Redesigning a 94-residue minibinder against a DUF2314 domain-containing protein

The most distinctive residue at this site is a tryptophan, exposed on a strand of the target, a DUF2314 domain-containing protein from Cellvibrionales. Around it lie an acidic loop rich in proline and glycine, and a short helix. Each effect reported here rests on a structure prediction model's score for the interface, so structures and outcomes alike are computed, not measured. Whether any of these designs really binds is unknown.

Target sequence: MWDDPVLTNIEEHFWENRNGEVEQQKNPETFDIPSKEIRINLKRGQAAKLAFDIQTQDEDGSVQVSGERMWVIVLKKTKGHFLGILDNEPGCIEPGSGYLETGCKLWFKPEHVIGIDNPPMDYLTSSYPNEFST
Starting minibinder: MEESEYERFRREFLEKREKVRELLKNDPEYRKFFRVVRKAMREARSREEIEERVRKIAKKFGVPEEDVEVFIDYVFFLVSPPYPYAEGFEDYFR

Here is the predicted structure of the unmutated complex.
Amino acid sequence: MWDDPVLTNIEEHFWENRNGEVEQQKNPETFDIPSKEIRINLKRGQAAKLAFDIQTQDEDGSVQVSGERMWVIVLKKTKGHFLGILDNEPGCIEPGSGYLETGCKLWFKPEHVIGIDNPPMDYLTSSYPNEFST
Amino acid sequence: MEESEYERFRREFLEKREKVRELLKNDPEYRKFFRVVRKAMREARSREEIEERVRKIAKKFGVPEEDVEVFIDYVFFLVSPPYPYAEGFEDYFR
């Protein structure tokens, strides 16, 4: 029962997470992220804000990439990666298209984290009872 | 046993998402309508503006009023998650 973390890329999976450390370096005056120590030490049940680049196709065949900032609840950490569960619904993806939606699991790294929150346990257990028990 | 506020909100969200999914599944005109709605959502600054824009687009596409209400409810769930993460509504699309 090995967990082998796999990050997405836009060419194969049609979405990926943006590197928040790179974005902060580009815009240090206006783009601020949690400290590296805080991001590395995220625990199960904390939430991480991630920047998603999501590829969609218009009906004329043209390709669009949209940015969305969404929250992911941390389930565990292994091999320098976090496994989390998406707790927002992407606005740019048609519901039912299937490749990214509320409740799906994804891997990410500390450099992807651009915000942190601590939802209460009763929210976690009611929302994701298979992941958080009472 | 009473359902928590979070449980009720999530159940309602999933119900509306499934309804939208069904409406979009078999109607390319509804898919086109919703694509225009999604683009308009990125420009809106409030729930009232979102609702106004969606209703205006729906009239142009001839979407029946009962279906318009389903789409509006779904859009509101997209921008108002049950747990109010630290960044709030304005930051959701920016």
């Amino acid at each position: 029962m090995w967990d082998d973390p796999v990050l997405t890329n836009i060419e194969e999976h049609f979405w990926e997470n943006r590197n928040g450390e790179v974005e902060q370096q580009k815009n240090p005056e206006t783009f601020d992220i949690p400290s590296k120590e805080i991001r590395i030490n995220l625990k199960r049940g904390q939430a991480a804000k991630l920047a998603f680049d999501i590829q969609t196709q218009d009906e004329d065949g043209s390709v669009q990439v949209s940015g969305e900032r969404m929250w992911v609840i941390v389930l565990k950490k292994t091999k320098g990666h976090f496994l989390g569960i998406l707790d927002n619904e992407p606005g740019c993806i048609e519901p039912g298209s299937g490749y990214l939606e509320t409740g799906c699991k994804l891997w990410f790294k500390p450099e992807h984290v651009i915000g942190i929150d601590n939802p209460p346990m009763d929210y976690l257990t009611s929302s994701y009872p298979n992941e958080f028990s009472t | 046993m009473e359902e928590s506020e979070y449980e009720r909100f999530r159940r309602e969200f999933l119900e509306k998402r499934e309804k939208v999914r069904e409406l979009l599944k078999n109607d390319p005109e509804y898919r086109k309508f919703f694509r225009v709605v999604r683009k308009a959502m990125r420009e809106a600054r409030s729930r009232e503006e979102i609702e106004e824009r969606v209703r205006k687009i729906a009239k142009k596409f001839g979407v029946p009023e009962e279906d318009v209400e389903v789409f509006i409810d779904y859009v509101f769930f997209l921008v108002s998650p049950p747990y109010p993460y630290a960044e709030g509504f304005e930051d959701y699309f920016r």

The tryptophan is target Trp71. In the starting design, binder Tyr85 lay against it and hydrogen-bonded to target Asp87, while binder Tyr83 hydrogen-bonded to target Asp117. Binder helix 1 ran from the target's helix (Asp122 to Ser127) to its loop (Asp87 to Gly96), with Tyr6 at one end, Phe13 and Arg17 in the middle and Arg21 and Leu24 beyond. Helix 2 added arginines near target Glu59 and Cys92. Each variant below was built on the incumbent, the best design so far.

1. The first variant was Y6F + F13Y, both on binder helix 1. It ranked worse than the incumbent, which stayed. Tyr6 had sat on target Asp122 and Tyr123, and Phe6 kept both and reached Pro120. Phe13 had touched target Glu89 and Thr102, and Tyr13 gained hydrogen bonds to both. Binder Arg17 lost its packing against Glu89, but the contacts as a whole don't account for the drop.

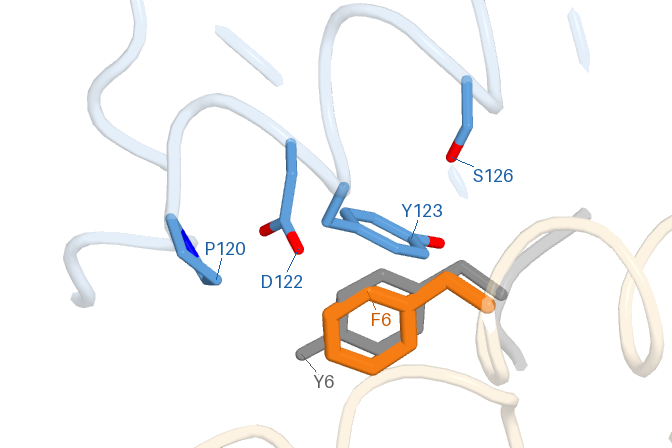
Close-up of Y6F with target Pro120, Asp122, Tyr123 and Ser126; the old side chain is gray, the new one orange and the target's residues blue. Each close-up shows one of several predicted models, with close polar atoms joined by dashes; the description keeps to bonds found in a majority of the models.

2. Next came F13W + P82L, pairing the middle of helix 1 with the loop before Tyr83. Computed binding went down, so neither mutation was kept. Trp13 still met target Glu89 and Thr102, and Leu82 still met target Tyr123, as Pro82 had. The loss showed up next door: binder Tyr83 gave up its hydrogen bond to target Asp117. That is a plausible cost, though the pair doesn't show which mutation caused it.

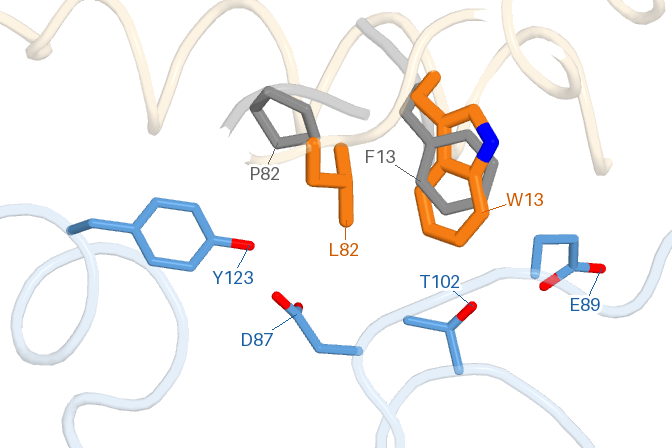
Close-up of F13W and P82L with target Asp87, Glu89, Thr102 and Tyr123.

3. Y6K + E87K put a lysine at the start of helix 1 and another in the binder's tyrosine-bearing loop. The variant was predicted to bind more weakly, and the incumbent stood. Tyr6 had rested on target Asp122 and Tyr123, and Glu87 had paired with target Lys49. The model couldn't place the new complex with confidence, so there are no new contacts to read. Lys87 would probably have met Lys49 as like charge against like.

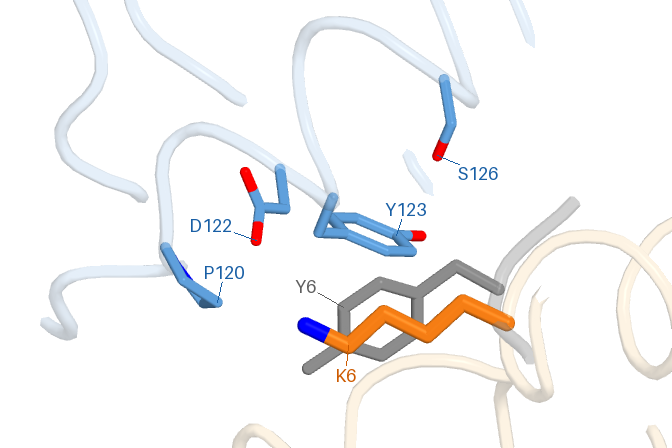
Close-up of Y6K with target Pro120, Asp122, Tyr123 and Ser126.

4. R21I + A86G changed the far part of helix 1 and the binder loop just after Tyr85. This variant ranked better and became the new incumbent, carrying both mutations forward. Arg21 had lain against target Gly96 with no charged partner; Ile21 covered Pro95 as well as Gly96. Gly86 kept the hydrogen bond that Ala86 had made to target Asp117 through its backbone. The salt bridge from binder Glu87 to target Lys49 disappeared, yet the ranking still rose. An apolar side chain probably suits the proline and glycine better than an unpaired charge, but the two mutations weren't separated.

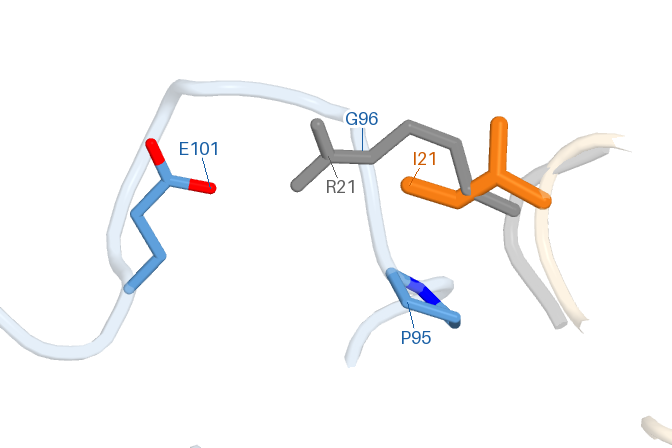
Close-up of R21I with target Pro95, Gly96 and Glu101.

5. Y6L + E7D altered two neighbors near the start of helix 1. Predicted affinity held about level, and the incumbent was retained. Tyr6 had been touching target Asp122, Tyr123 and Ser126, whereas Leu6 kept only Tyr123. Asp7 formed a hydrogen bond to Ser126, where Glu7 had only packed. That new bond may have offset the smaller contact at position 6.

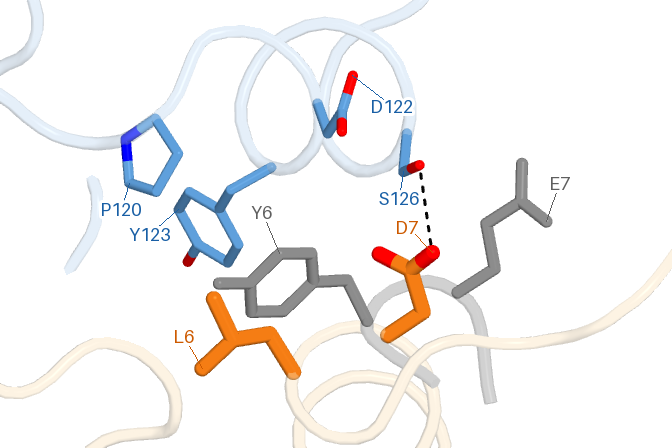
Close-up of Y6L and E7D with target Pro120, Asp122, Tyr123 and Ser126.

6. R31L + Y74F touched binder helices 2 and 4. The variant ranked about the same as the incumbent, which wasn't replaced. Arg31 had formed a salt bridge with target Glu94; Leu31 merely lay against it. Phe74 held the contact with target Pro95 that Tyr74 had made. Elsewhere, binder Arg35 traded its salt bridge with target Glu59 for a hydrogen bond to Gln57. The small gains and losses seem to have roughly canceled.

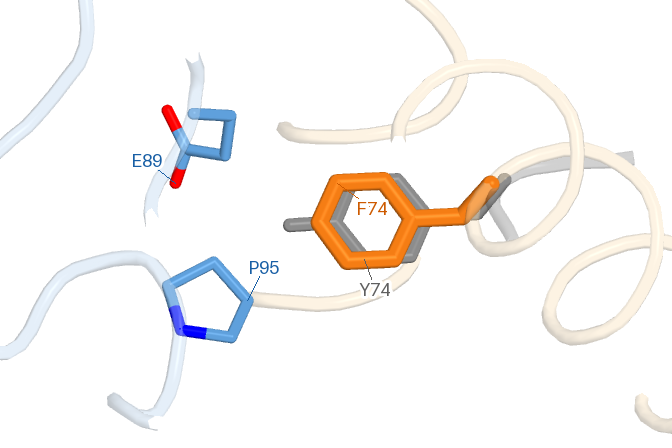
Close-up of Y74F with target Glu89 and Pro95.

7. E7Q + R17K made two modest swaps on helix 1. Together they were predicted to improve binding, and both entered the incumbent. Gln7 stayed against target Ser126, as Glu7 had. Lys17 kept everything Arg17 had: packing on target Glu89 and Pro95, and salt bridges to Glu89 and Glu101. The only listed gain was binder Arg35 touching target Asp58, so the contacts don't really explain the improvement.

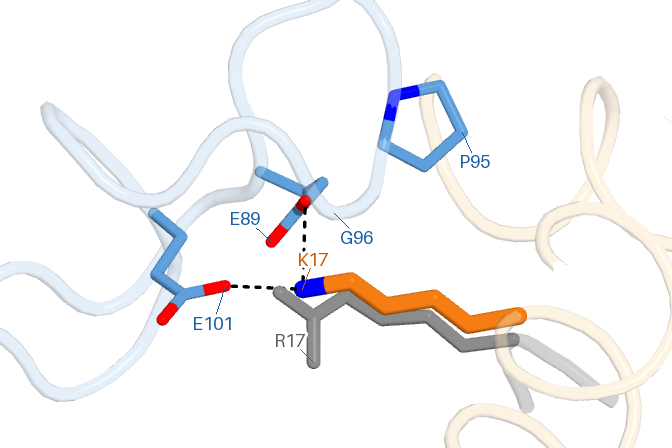
Close-up of R17K with target Glu89, Pro95, Gly96 and Glu101.

8. Y6E + R31P went back to the start of helix 1 and to helix 2. Predicted affinity fell, and the incumbent carried on unchanged. Glu6 still touched target Tyr123 but lost Asp122, which Tyr6 had covered. Pro31 only grazed target Glu94, where Arg31 had held a salt bridge. Binder Tyr83 also let go of target Asp117. A negative Glu6 was probably unwelcome near Asp122, though the proline can't be ruled out as the cause.

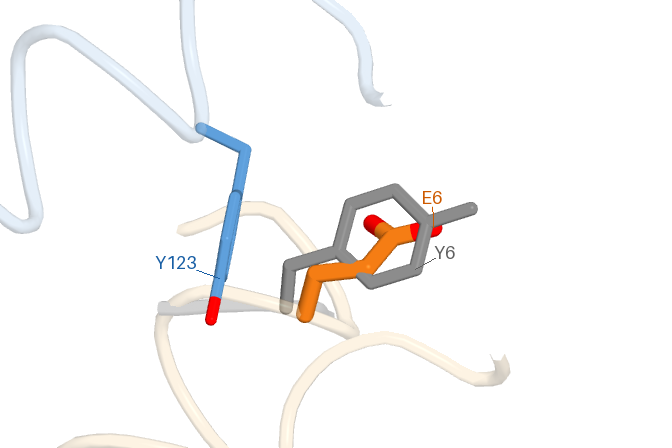
Close-up of Y6E with target Tyr123, the old binder laid onto the new pose.

9. K17L + Y74F combined the middle of helix 1 with helix 4. The variant ranked far worse, and both mutations were dropped. Lys17 had bridged target Glu89 and Glu101, and Tyr74 had rested on Pro95; the new complex had no placement the model trusted. Since Y74F had cost little beside R31L, suspicion falls on K17L. Leucine can't answer the two acids with a charge.

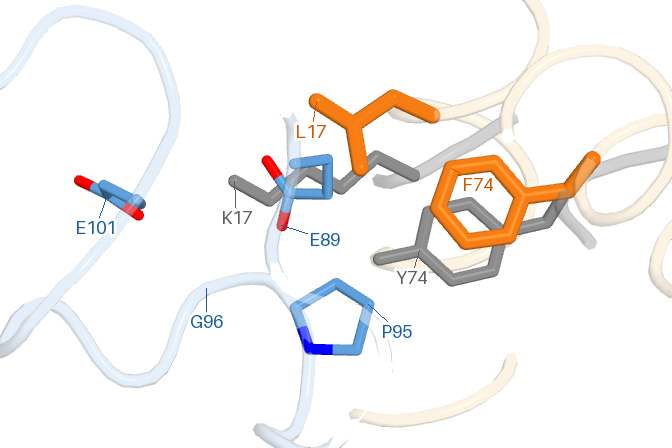
Close-up of K17L and Y74F with target Glu89, Pro95, Gly96 and Glu101.

10. Y83N + D91E changed the binder's loop and its last helix. The pair was predicted to impair binding, so the incumbent remained. Tyr83 had hydrogen-bonded to target Asp117 and covered Pro119, Pro120 and Tyr123; Asn83 held none of these reliably. Glu91 lost the salt bridge that Asp91 had made with target Lys49, despite having the same charge. Asparagine has no aromatic ring to cover the prolines, which likely hurt.

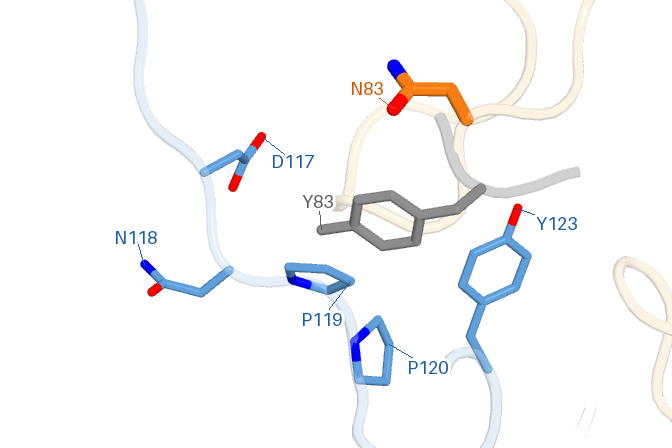
Close-up of Y83N with target Asp117, Asn118, Pro119, Pro120 and Tyr123.

11. R42M + Y85F paired the end of helix 2 with the residue facing the tryptophan. Computed binding went down, and the incumbent kept its place. Arg42 had been only near target Ser66, while Met42 reached Glu68. Phe85 still covered target Ala47, Trp71 and Pro119 but lost Asp87 and Asp117. Without its hydroxyl, position 85 could no longer hydrogen-bond to Asp87, a likely part of the cost.

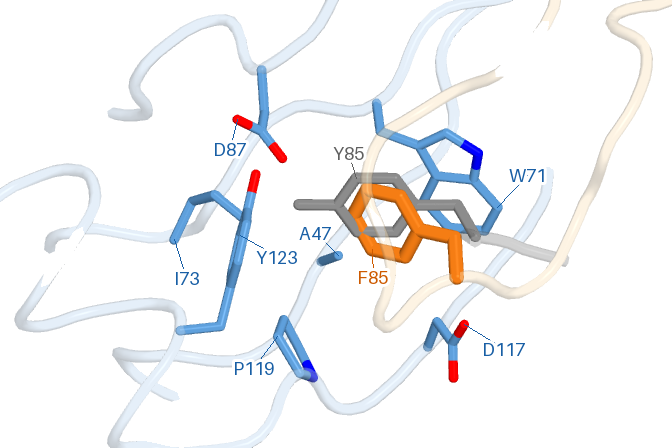
Close-up of Y85F with target Ala47, Trp71, Ile73, Asp87, Asp117, Pro119 and Tyr123.

12. F13T + R35M took one residue from each of the first two helices. The variant was predicted to bind much more weakly and was set aside. Phe13 had lain against target Glu89, and Thr13 kept no lasting contact. Arg35 had touched target Asp58 and paired with Glu59; Met35 only leaned on Glu59. Losing bulk at one site and a positive charge at the other probably both mattered, in unknown proportion.

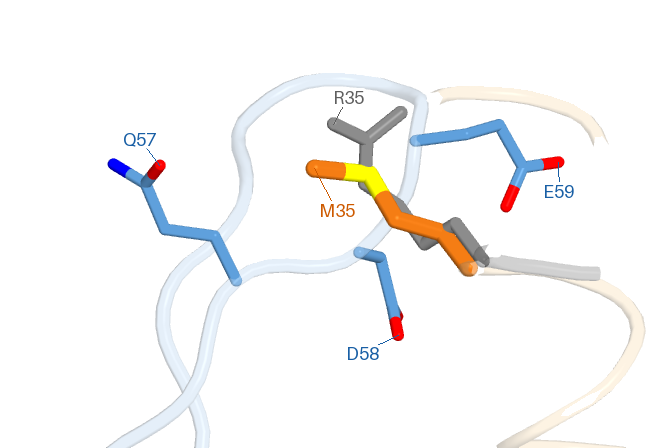
Close-up of R35M with target Gln57, Asp58 and Glu59.

13. Y74V + Y85N replaced two binder tyrosines, one on helix 4 and one in the loop. Predicted affinity fell sharply, leaving the incumbent as it was. Tyr74 had sat on target Pro95, and Tyr85 had covered Trp71 and its neighbors while hydrogen-bonding to Asp87. The model gave no trustworthy arrangement for the replacements. Asn85 has no ring to set against the tryptophan, a probable part of the loss.

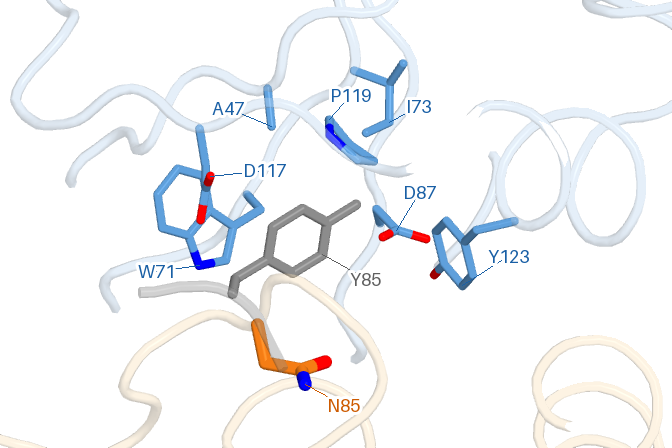
Close-up of Y85N with target Ala47, Trp71, Ile73, Asp87, Asp117, Pro119 and Tyr123.

14. R31K + L78I made two conservative swaps, on helices 2 and 4. The variant ranked better, and both mutations joined the incumbent. Lys31 preserved the salt bridge to target Glu94. Ile78 stayed on target Glu89, as Leu78 had, and added Gly91. Binder Tyr74 gained a hydrogen bond to Glu89, and binder Arg10 gained one to the backbone of target Ser127. These additions fit the improvement, but can't be assigned to either mutation.

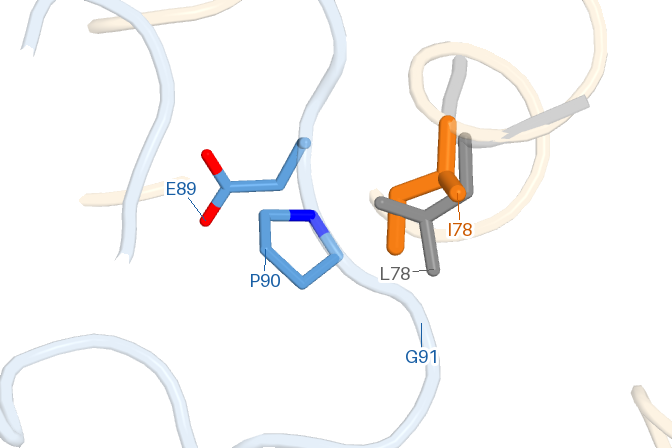
Close-up of L78I with target Glu89, Pro90 and Gly91.

15. F13L + P82K revisited helix 1 and the loop. This pair ranked far worse than the incumbent, which survived intact. Leu13 kept target Glu89 but lost Thr102, both of which Phe13 had touched. Lys82 lost the contact Pro82 had made with target Tyr123. Binder Arg10 and Arg42 also lost hydrogen bonds to the target's backbone. Leucine's smaller, non-aromatic side chain may have filled the space less well.

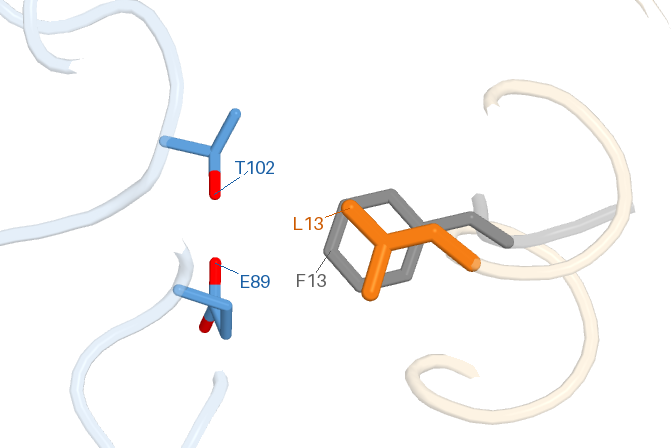
Close-up of F13L with target Glu89 and Thr102.

16. V20W + R42Y enlarged a helix 1 residue and changed the end of helix 2. Computed binding went down by a wide margin, and neither mutation was adopted. Val20 had only skimmed target Pro95, and Trp20 did no more. Arg42's side chain had hydrogen-bonded to the backbone of target Gly67; Tyr42 rested on Ser66 instead. Binder Arg38 also lost target Ile93 and Glu94. The lost hydrogen bond probably contributed, but hardly explains so large a drop alone.

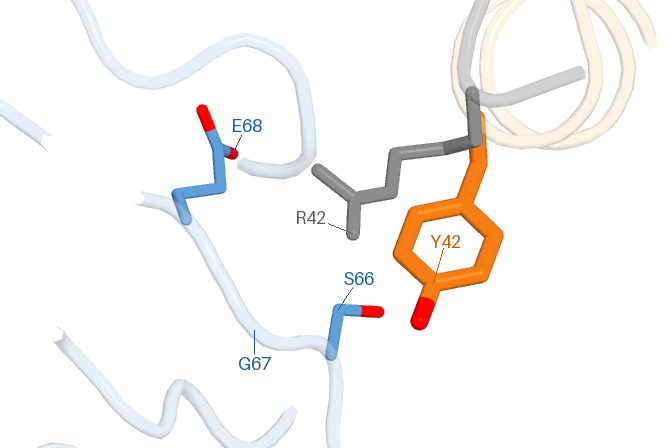
Close-up of R42Y with target Ser66, Gly67 and Glu68.

17. L24F + Y85D changed the far part of helix 1 and the tryptophan-facing loop position. The variant was predicted to impair binding severely, and the incumbent held. Phe24 kept target Pro95 but lost Glu94. Tyr85's whole set of contacts, Trp71 included, shrank to a faint brush with Asp117. An acid placed near target Asp87 and Asp117 was probably repelled.

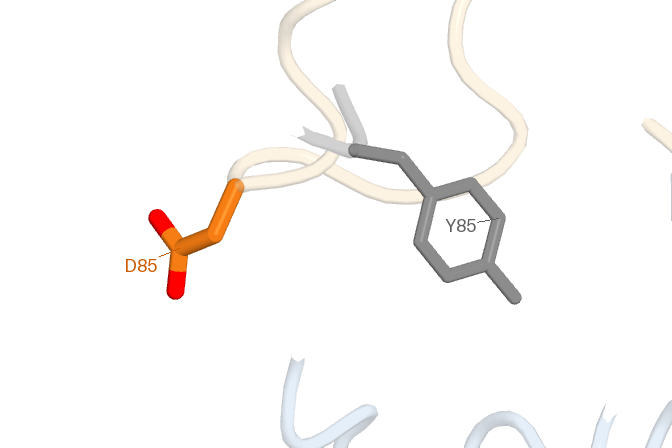
Close-up of Y85D, the old binder laid onto the new pose, with no target residue close enough to be drawn.

18. F34L + R42K altered two positions on helix 2. It ranked worse, and the incumbent was kept. Leu34 still lay against target Pro95, as Phe34 had. Lys42 lost the hydrogen bond to the backbone of Gly67 and came only loosely near Ser66. That lost bond is the clearer deficit, so charge alone may not be enough at position 42.

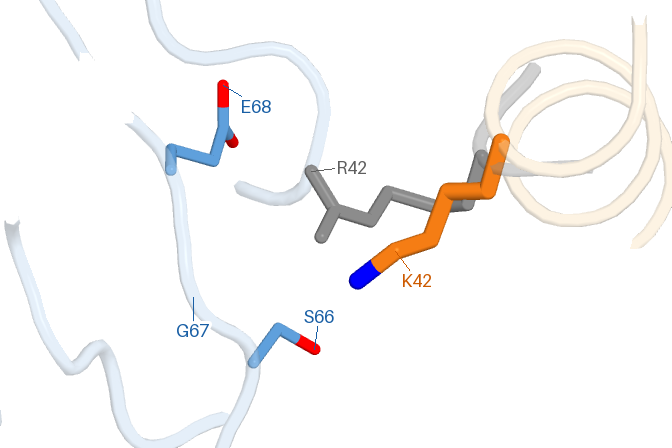
Close-up of R42K with target Ser66, Gly67 and Glu68.

The best design was therefore the variant from paragraph 14, which carries E7Q, R17K, R21I, R31K, L78I and A86G. It ranked far better than the start.

Final minibinder: MEESEYQRFRREFLEKKEKVIELLKNDPEYKKFFRVVRKAMREARSREEIEERVRKIAKKFGVPEEDVEVFIDYVFFIVSPPYPYGEGFEDYFR

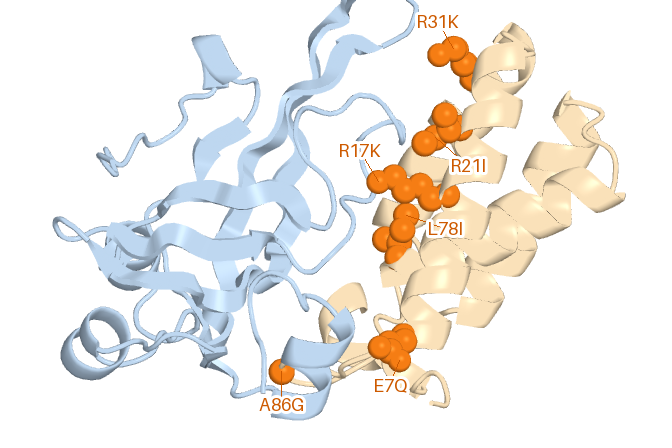
The whole final complex, target pale blue and binder pale orange, with the side chains that differ from the start as orange spheres.

What this target wants from a binder, as far as the predictions go, is aromatic cover at the tryptophan and positive charge around the acids. Tyrosine is favored at binder position 85, where Phe, Asn and Asp all came with losses, and at 83, where only Asn was tried. Phenylalanine is favored at 13: Tyr, Trp, Thr and Leu all sat in weaker variants, though never alone. Position 6 looks more forgiving, since Leu was roughly neutral beside E7D, but variants with Lys or Glu there did worse.

For charge, the predictions favor Lys or Arg at 17, facing target Glu89 and Glu101, and Arg at 35 near Glu59. Lysine served well at 31, though Leu there was about neutral beside Y74F. Arginine is the safest choice at 42, where Met, Tyr and Lys all appeared in losing pairs. Against target Pro95, Gly96 and Gly91, isoleucine at 21 and 78 came with gains. The things to avoid are acids facing Asp87, Asp117 or Asp122, a leucine at 17, and small or polar stand-ins for the key aromatics. Because every variant changed two residues, these remain leanings, best checked one mutation at a time.